Single-residue swaps in a minibinder against a Lacticaseibacillus cupin

The target was a cupin type-2 domain-containing protein from Lacticaseibacillus.

Target sequence: MSETKLELATLVPYHDHQIASRSLSRRLGITLPLTVYAMAAGETISTETASRTRLFQCLDGALTVIFTDHRTVVEPGAMLVVPAGTAHTLSAEQPCKFMQIESEVRK

Starting binder sequence: EEPSFFNLIFEDPSPNEEELEKYFKKVFKENGGKLTLSVMQEVHEKADELDEDDAIKRFSRKKQ

Co-folded model of the target and the binder:
């Protein structure tokens, strides 16, 4: 068994007017949901409330995360933690790539 | 109006494209016609069931 190095920002290319994604969990042999996204400028991922906590790490560009009363911009290298039960919308005001991790809520 | 789906297996055509597209449309409709992270994750989970663990899924929002 050897270590695996992933070049996350290159795993999923940009596609005009599309949101592209690649799930890595099964390939890596892990149970943690781990997905990389590439969003073209102007794309949005609709509002939802998740039962699990989501972690968004920006890989390229800038990811805008919109909440009920404010918004946060996540730059490359930063990670935003969105707790379970929090309504959120994702927006690519510029092209962006990010990694999403989901985790159970700790009690 | 209705979003489109493209299943892109790295460098090769997907043997499961038709099944995945049907599944996406079903889940999208059940989710009130909203393209959410959960909808996209369900498509990836379905692809895992079909042993497509190295496939890029592409989603288009139709607004024209």
């Amino acid at each position: 068994m050897s270590e695996t190095k992933l070049e996350l920002a290159t795993l999923v290319p940009y596609h005009d007017h599309q949101i592209a994604s690649r799930s890595l969990s099964r390939r890596l042999g892990i149970t943690l949901p781990l997905t990389v996204y590439a969003m073209a400028a102007g794309e949005t991922i609709s509002t939802e409330t998740a039962s699990r906590t989501r972690l968004f790490q920006c890989l390229d560009g800038a990811l805008t995360v919109i909440f009920t009363d404010h918004r946060t911009v996540v730059e490359p290298g930063a990670m935003l933690v969105v707790p379970a039960g929090t309504a959120h919308t994702l927006s690519a005001e510029q092209p962006c790539k990010f990694m999403q991790i989901e985790s159970e809520v700790r009690k | 109006e209705e979003p489109s789906f493209f299943n892109l297996i790295f460098e090769d055509p997907s043997p499961n494209e038709e099944e995945l597209e049907k599944y996406f449309k079903k889940v999208f409709k059940e989710n009130g016609g909203k393209l959410t992270l959960s909808v996209m994750q369900e498509v990836h989970e379905k692809a895992d069931e079909l042993d497509e663990d190295d496939a890029i899924k592409r989603f288009s929002r139709k607004k024209q």

All structures were predicted by computer, and the effects reported were calculated from their interfaces, not measured.

Design 1. D54W scored above the starting binder. The aspartate, in a binder loop, had formed salt bridges with target R22 and R27. Tryptophan gave these up but lay against both arginines, reached target L11 and L24, and hydrogen-bonded to R22 through the backbone. Elsewhere, binder D48 gained a salt bridge with target R26, while binder Q41 lost its hydrogen bond to target R54. Leucines and the long stems of arginines offer considerable nonpolar surface, and covering it with a large ring was probably worth more than the exposed charge pairs. This design became the reference.

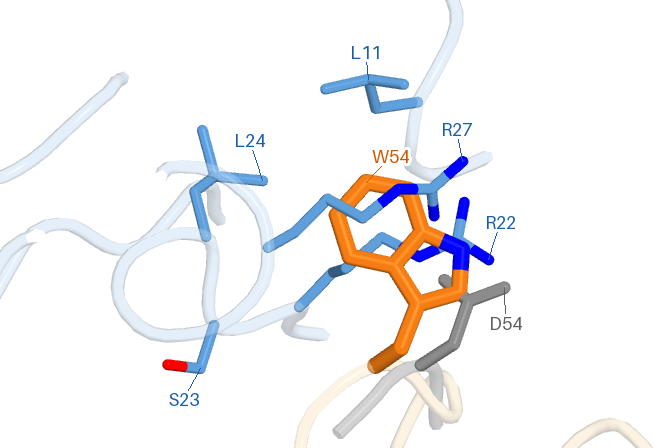
D54W beside target L11, R22, S23, L24 and R27, with the old side chain in gray, the new one in orange and target residues in blue. The close-ups each come from a single predicted structure, whose polar contacts are dashed; a bond that most other predictions lack is treated as absent in the text.

Design 2. With D53N, predicted affinity fell far below that of the reference. The loop aspartate had rested against target R26 and formed a salt bridge with it, whereas the asparagine made no lasting contact. The binder shifted, losing the salt bridge from its D51 to R26, the backbone bond from its W54 to target R22 and the contact of its M40 with target I45. Asparagine is close to aspartate in shape, and the fall may have reflected the altered pose more than the missing charge itself. The swap was dropped.

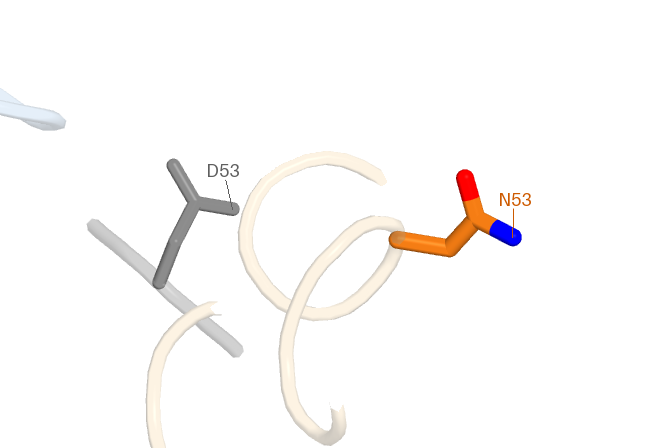
D53N, with the old binder superimposed on the new pose and no target residue near enough to be drawn.

Design 3. R58N was expected to be a much weaker binder than the reference. Position 58 lies in the binder strand that pairs with the target strand running through I19 and S21. The arginine had lain against target H15 and Q18 and hydrogen-bonded to Q18. Asparagine kept none of this, and the binder moved, drawing its M40 away from target I45 and its D53 away from target R26. The short amide probably could not span the distance to the target loop, and it is also less suited to a strand. R58 was retained.

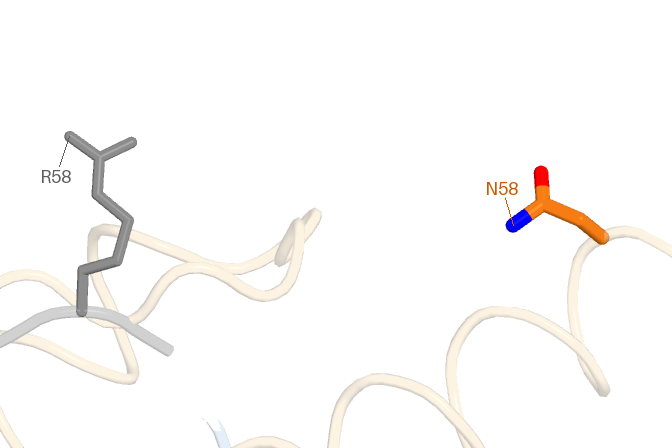
R58N, with the old binder overlaid on the new pose and no target residue within drawing range.

Design 4. L37P was predicted to be strongly deleterious. The leucine, in the binder's second helix, had occupied a pocket formed by target Y37, I45, R54, F56, L90 and Q100, with a backbone hydrogen bond to target E48. The proline variant could not be placed on the target with confidence, so its contacts could not be read. Proline has no backbone NH to donate and is too compact to reach as far as leucine, so it would plausibly compromise both the bond and the filling of this largely hydrophobic pocket. The reference was unchanged.

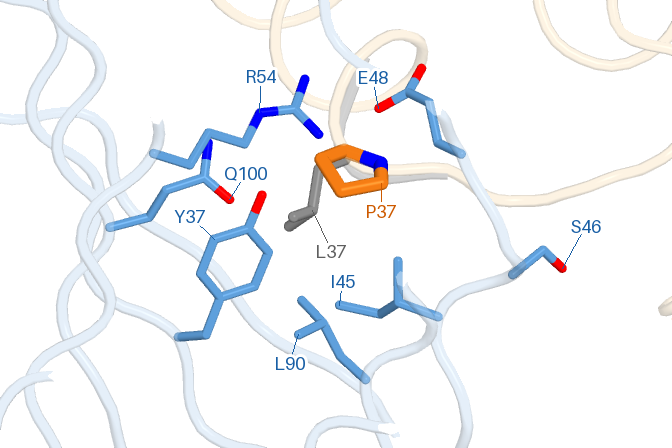
L37P among target Y37, I45, S46, E48, R54, L90 and Q100.

Design 5. The swap F59Q made the modelled interaction much weaker. The only regular contact of this strand residue had been a backbone hydrogen bond with target I19, which disappeared with glutamine as the pose shifted. Binder D48 also lost its hydrogen bond and salt bridge to target R26, and binder M40 left target I45. Glutamine can make the same backbone bond in principle, so the effect was probably indirect: the aromatic ring may have helped hold the binder strand in position for pairing. Phenylalanine was kept.

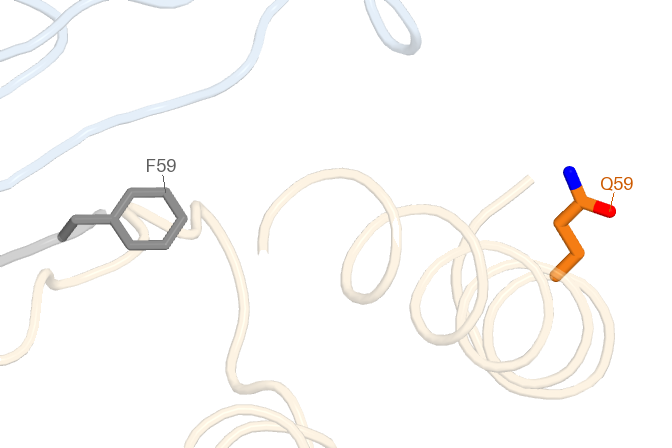
F59Q, with the old binder aligned to the new pose and no target residue close enough to appear.

Design 6. R58Q scored far below the reference. The arginine's contacts with target H15 and Q18 were lost, and in a displaced pose the glutamine formed a backbone hydrogen bond with target I19, previously the partner of binder F59. This suggested that the strand pairing had slipped. Binder D48 lost its salt bridge to target R26 as well. Since neither amide could stand in for R58, the position appeared to depend on the reach or the guanidinium group of arginine, and the swap was discarded.

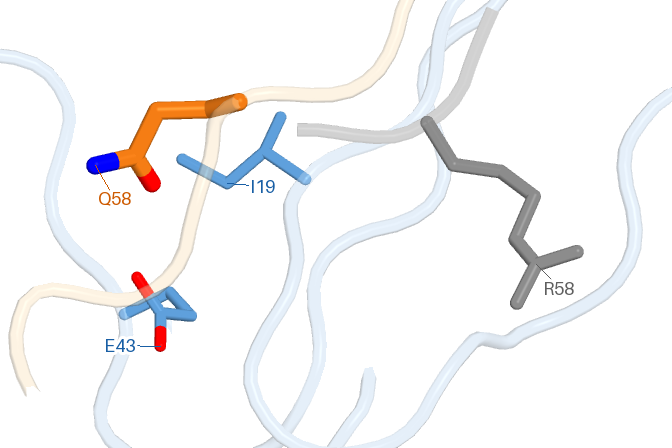
R58Q with target I19 and E43, the old binder being superimposed on the new pose.

Design 7. Predicted affinity fell with R61I. In the reference, this arginine, farther along the same binder strand, had formed a salt bridge with target E43. Isoleucine could not do so and instead made a backbone hydrogen bond with target I19. Binder Q41 regained its bond to target R54, but binder W54 lost its contact with target L24 and its backbone bond to R22. A positive side chain probably suited the acidic neighbor better than a hydrophobic one, although the changes around W54 may have contributed. The arginine stayed.

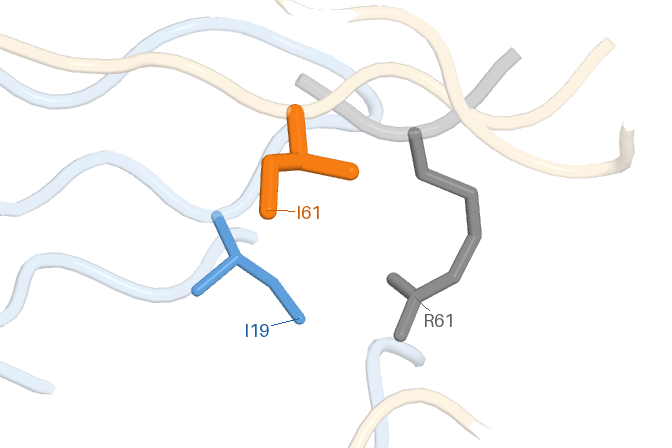
R61I near target I19, with the old binder overlaid on the new pose.

Design 8. L35G was expected to bind far more weakly than the reference. This residue, in the loop leading into the binder's second helix, had bonded to target S46 through its backbone, and glycine preserved that bonding. Little else changed: binder W54 lost touch with target L24, and binder D48 came to rest against target R26. The contacts did not explain so large a fall. One possibility is that leucine steadied the loop within the binder, support that flexible glycine could not supply. The swap was not adopted.

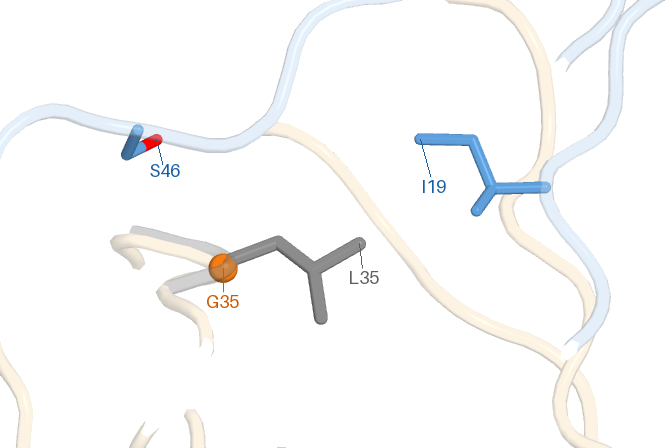
L35G alongside target I19 and S46.

Design 9. For L37R, the modelled interaction became much weaker. No reliable placement of the binder was obtained, leaving nothing to compare with the leucine's fit among target Y37, I45, F56 and L90. Arginine would have brought a long, charged side chain into a mostly nonpolar pocket already bordered by the positive target R54. Together with the proline result, this suggested that the pocket called for an uncharged side chain of about leucine's size and shape. L37 remained in place.

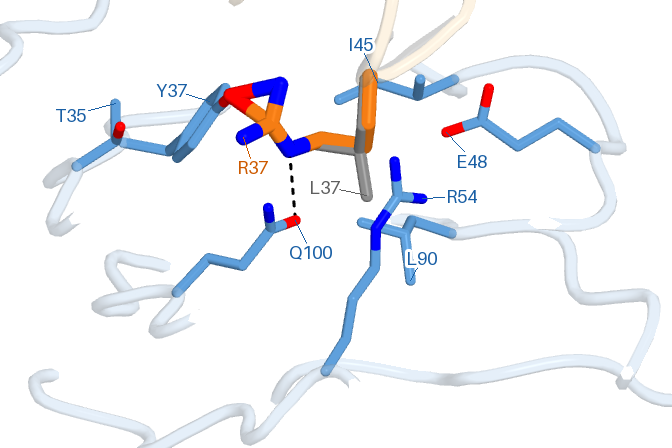
L37R surrounded by target T35, Y37, I45, E48, R54, L90 and Q100.

Design 10. L35K scored well below the reference, by a large margin. Lysine kept the backbone bonding to target S46 and added a salt bridge with target E43 and a hydrogen bond to the backbone of target T44. Farther away, binder D53 gained a salt bridge with target R27, but binder M40 lost target I45 and binder D48 lost its polar links to target R26. New polar contacts thus did not guarantee a better design. As with glycine, the likely cost was the removal of a hydrophobic side chain that supported the local structure, and leucine was kept.

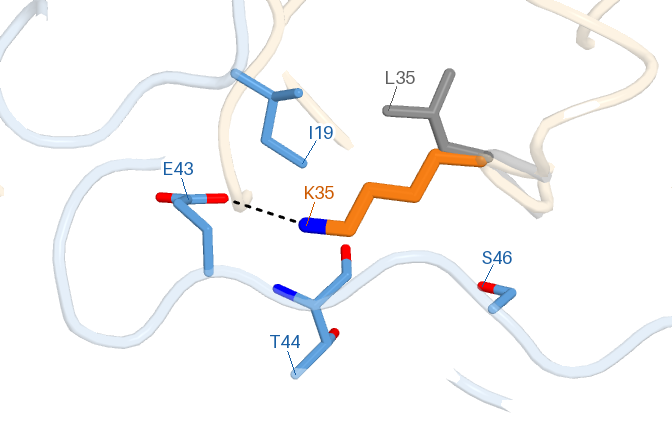
L35K with target I19, E43, T44 and S46.

Design 11. With K57F, predicted affinity rose. Lysine and phenylalanine made the same backbone hydrogen bond from the binder strand to target S21, and neither side chain had a regular target contact. The differences lay in the second helix: binder L37 additionally reached target F98, Q41 recovered its hydrogen bond to target R54, and H44 gained one to the backbone of target S21. Binder D48 lost its salt bridge with target R26. Phenylalanine favors strands and may have helped seat this strand and the helix together, an indirect effect that the contacts could only suggest. This design, carrying D54W+K57F, became the reference.

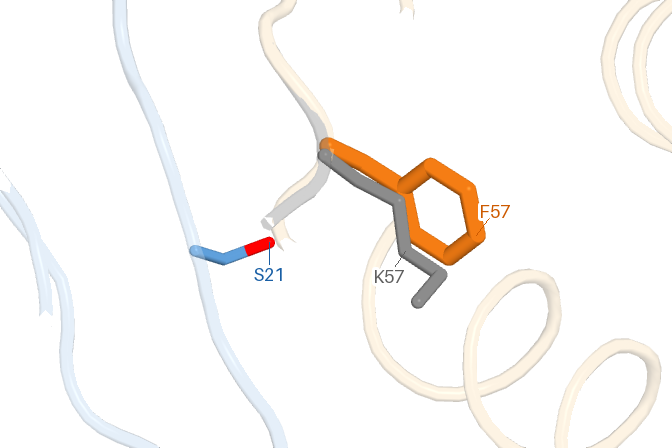
K57F next to target S21.

Design 12. M40W was predicted to be highly deleterious relative to the new reference. The methionine, on the binder's second helix, had lain against target Y37 and I45. Tryptophan kept Y37 but left I45 for target I19, A20 and S21. Binder R58 gained contact with A20, while binder L37 lost target F98 and H44 lost its bond to the S21 backbone. The rigid ring was probably too bulky for a space that flexible methionine fitted, disturbing its helical neighbors. The swap was set aside.

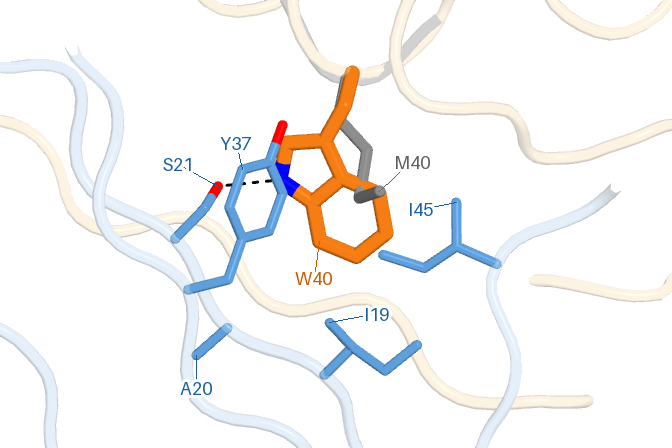
M40W against target I19, A20, S21, Y37 and I45.

Design 13. S4E left predicted affinity essentially unchanged. The serine, in the loop at the binder's N-terminus, had no persistent contact with the target, and glutamate added a hydrogen bond to target S46. A bond from a probably mobile, exposed segment may gain little over bonding to water. The reference kept S4.

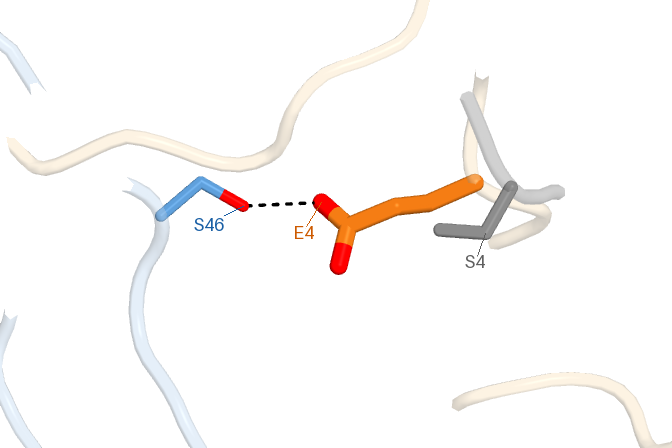
S4E beside target S46.

Design 14. E1Q was predicted to be neutral. The binder's terminal glutamate had touched target S46 and hydrogen-bonded to it and to the backbone of target T47, whereas glutamine made no consistent contact. Losing these interactions mattered as little as adding one at position 4, suggesting that the N-terminus contributed little to the modelled interaction. The swap was not carried forward.

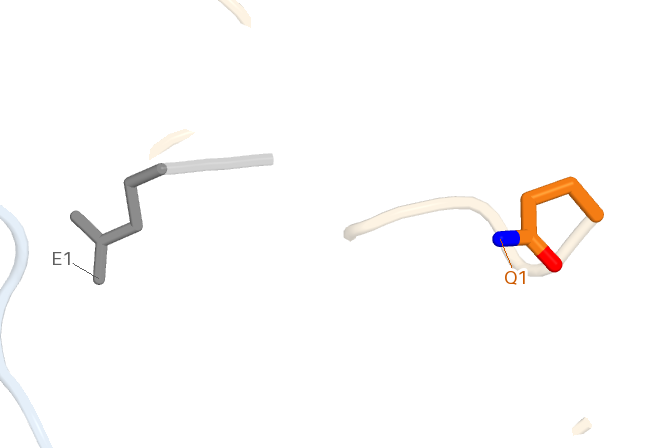
E1Q, with the old binder superimposed on the new pose and no target residue near enough to be shown.

Design 15. E21K scored about level with the reference. Neither glutamate nor lysine at this position in the binder's first helix engaged the target. Both residues are comfortable in helices, which probably made the charge reversal easy to accommodate away from the interface. E21 was retained.

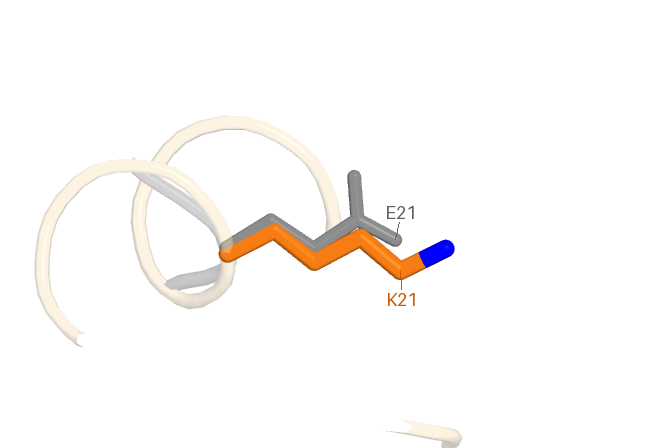
E21K, with no target residue close enough to be drawn.

Design 16. D53N, now made in the D54W+K57F background, left the modelled interaction about as strong as before. Here the aspartate had lain against target R26 and R27, with a salt bridge to R27. Asparagine stayed against both and replaced the salt bridge with a hydrogen bond. The same swap had displaced the binder in design 2, when position 57 was still lysine. F57 may therefore have made the pose more tolerant, and a negative charge at position 53 was evidently not essential in this setting. The reference was left as it was.

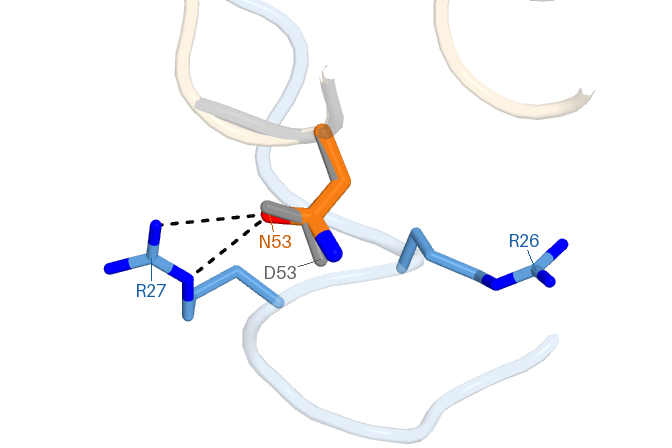
D53N with target R26 and R27.

The best design overall was design 11, D54W+K57F. It scored far above the starting binder, and its interface was predicted with confidence.

Final binder sequence: EEPSFFNLIFEDPSPNEEELEKYFKKVFKENGGKLTLSVMQEVHEKADELDEDWAIFRFSRKKQ

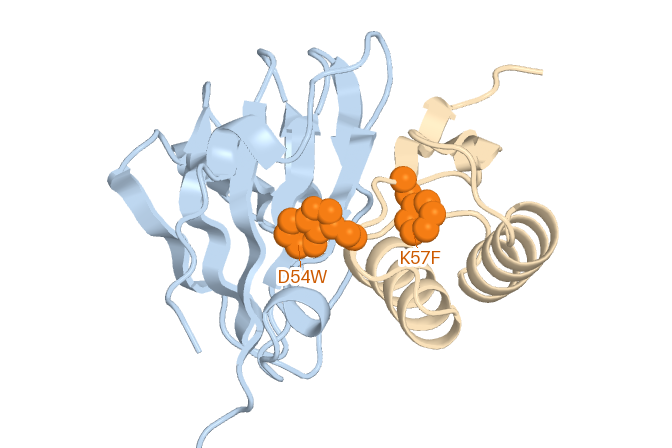
The whole final complex, with the target in pale blue, the binder in pale orange and the side chains that differ from the start as orange spheres.

For this target, the predictions favored leucine at binder position 37, in the pocket lined by target Y37, I45, F56, L90 and F98, with a slender methionine beside it at 40. Proline or arginine at 37 and tryptophan at 40 were strongly disfavored. The neighboring binder residues T36, S38, Q41 and H44 supplied hydrogen bonds to target E48, R54, E102 and S21, although they were not varied. Position 35 was best left as leucine, even though glycine and lysine preserved its backbone bonding to target S46.

Along the binder strand that paired with target I19 and S21, the predictions favored phenylalanine at 57 and 59, arginine at 58 to reach target H15 and Q18, and arginine over isoleucine at 61. Polar amides at 58 or 59 displaced the binder and are best avoided. In the preceding loop, a large aromatic at 54 suited the surface formed by target R22, L24 and R27 better than an acid did, while aspartate at 53 was the safer choice because asparagine was tolerated only with F57 present. The swaps at binder positions 1, 4 and 21 made little predicted difference.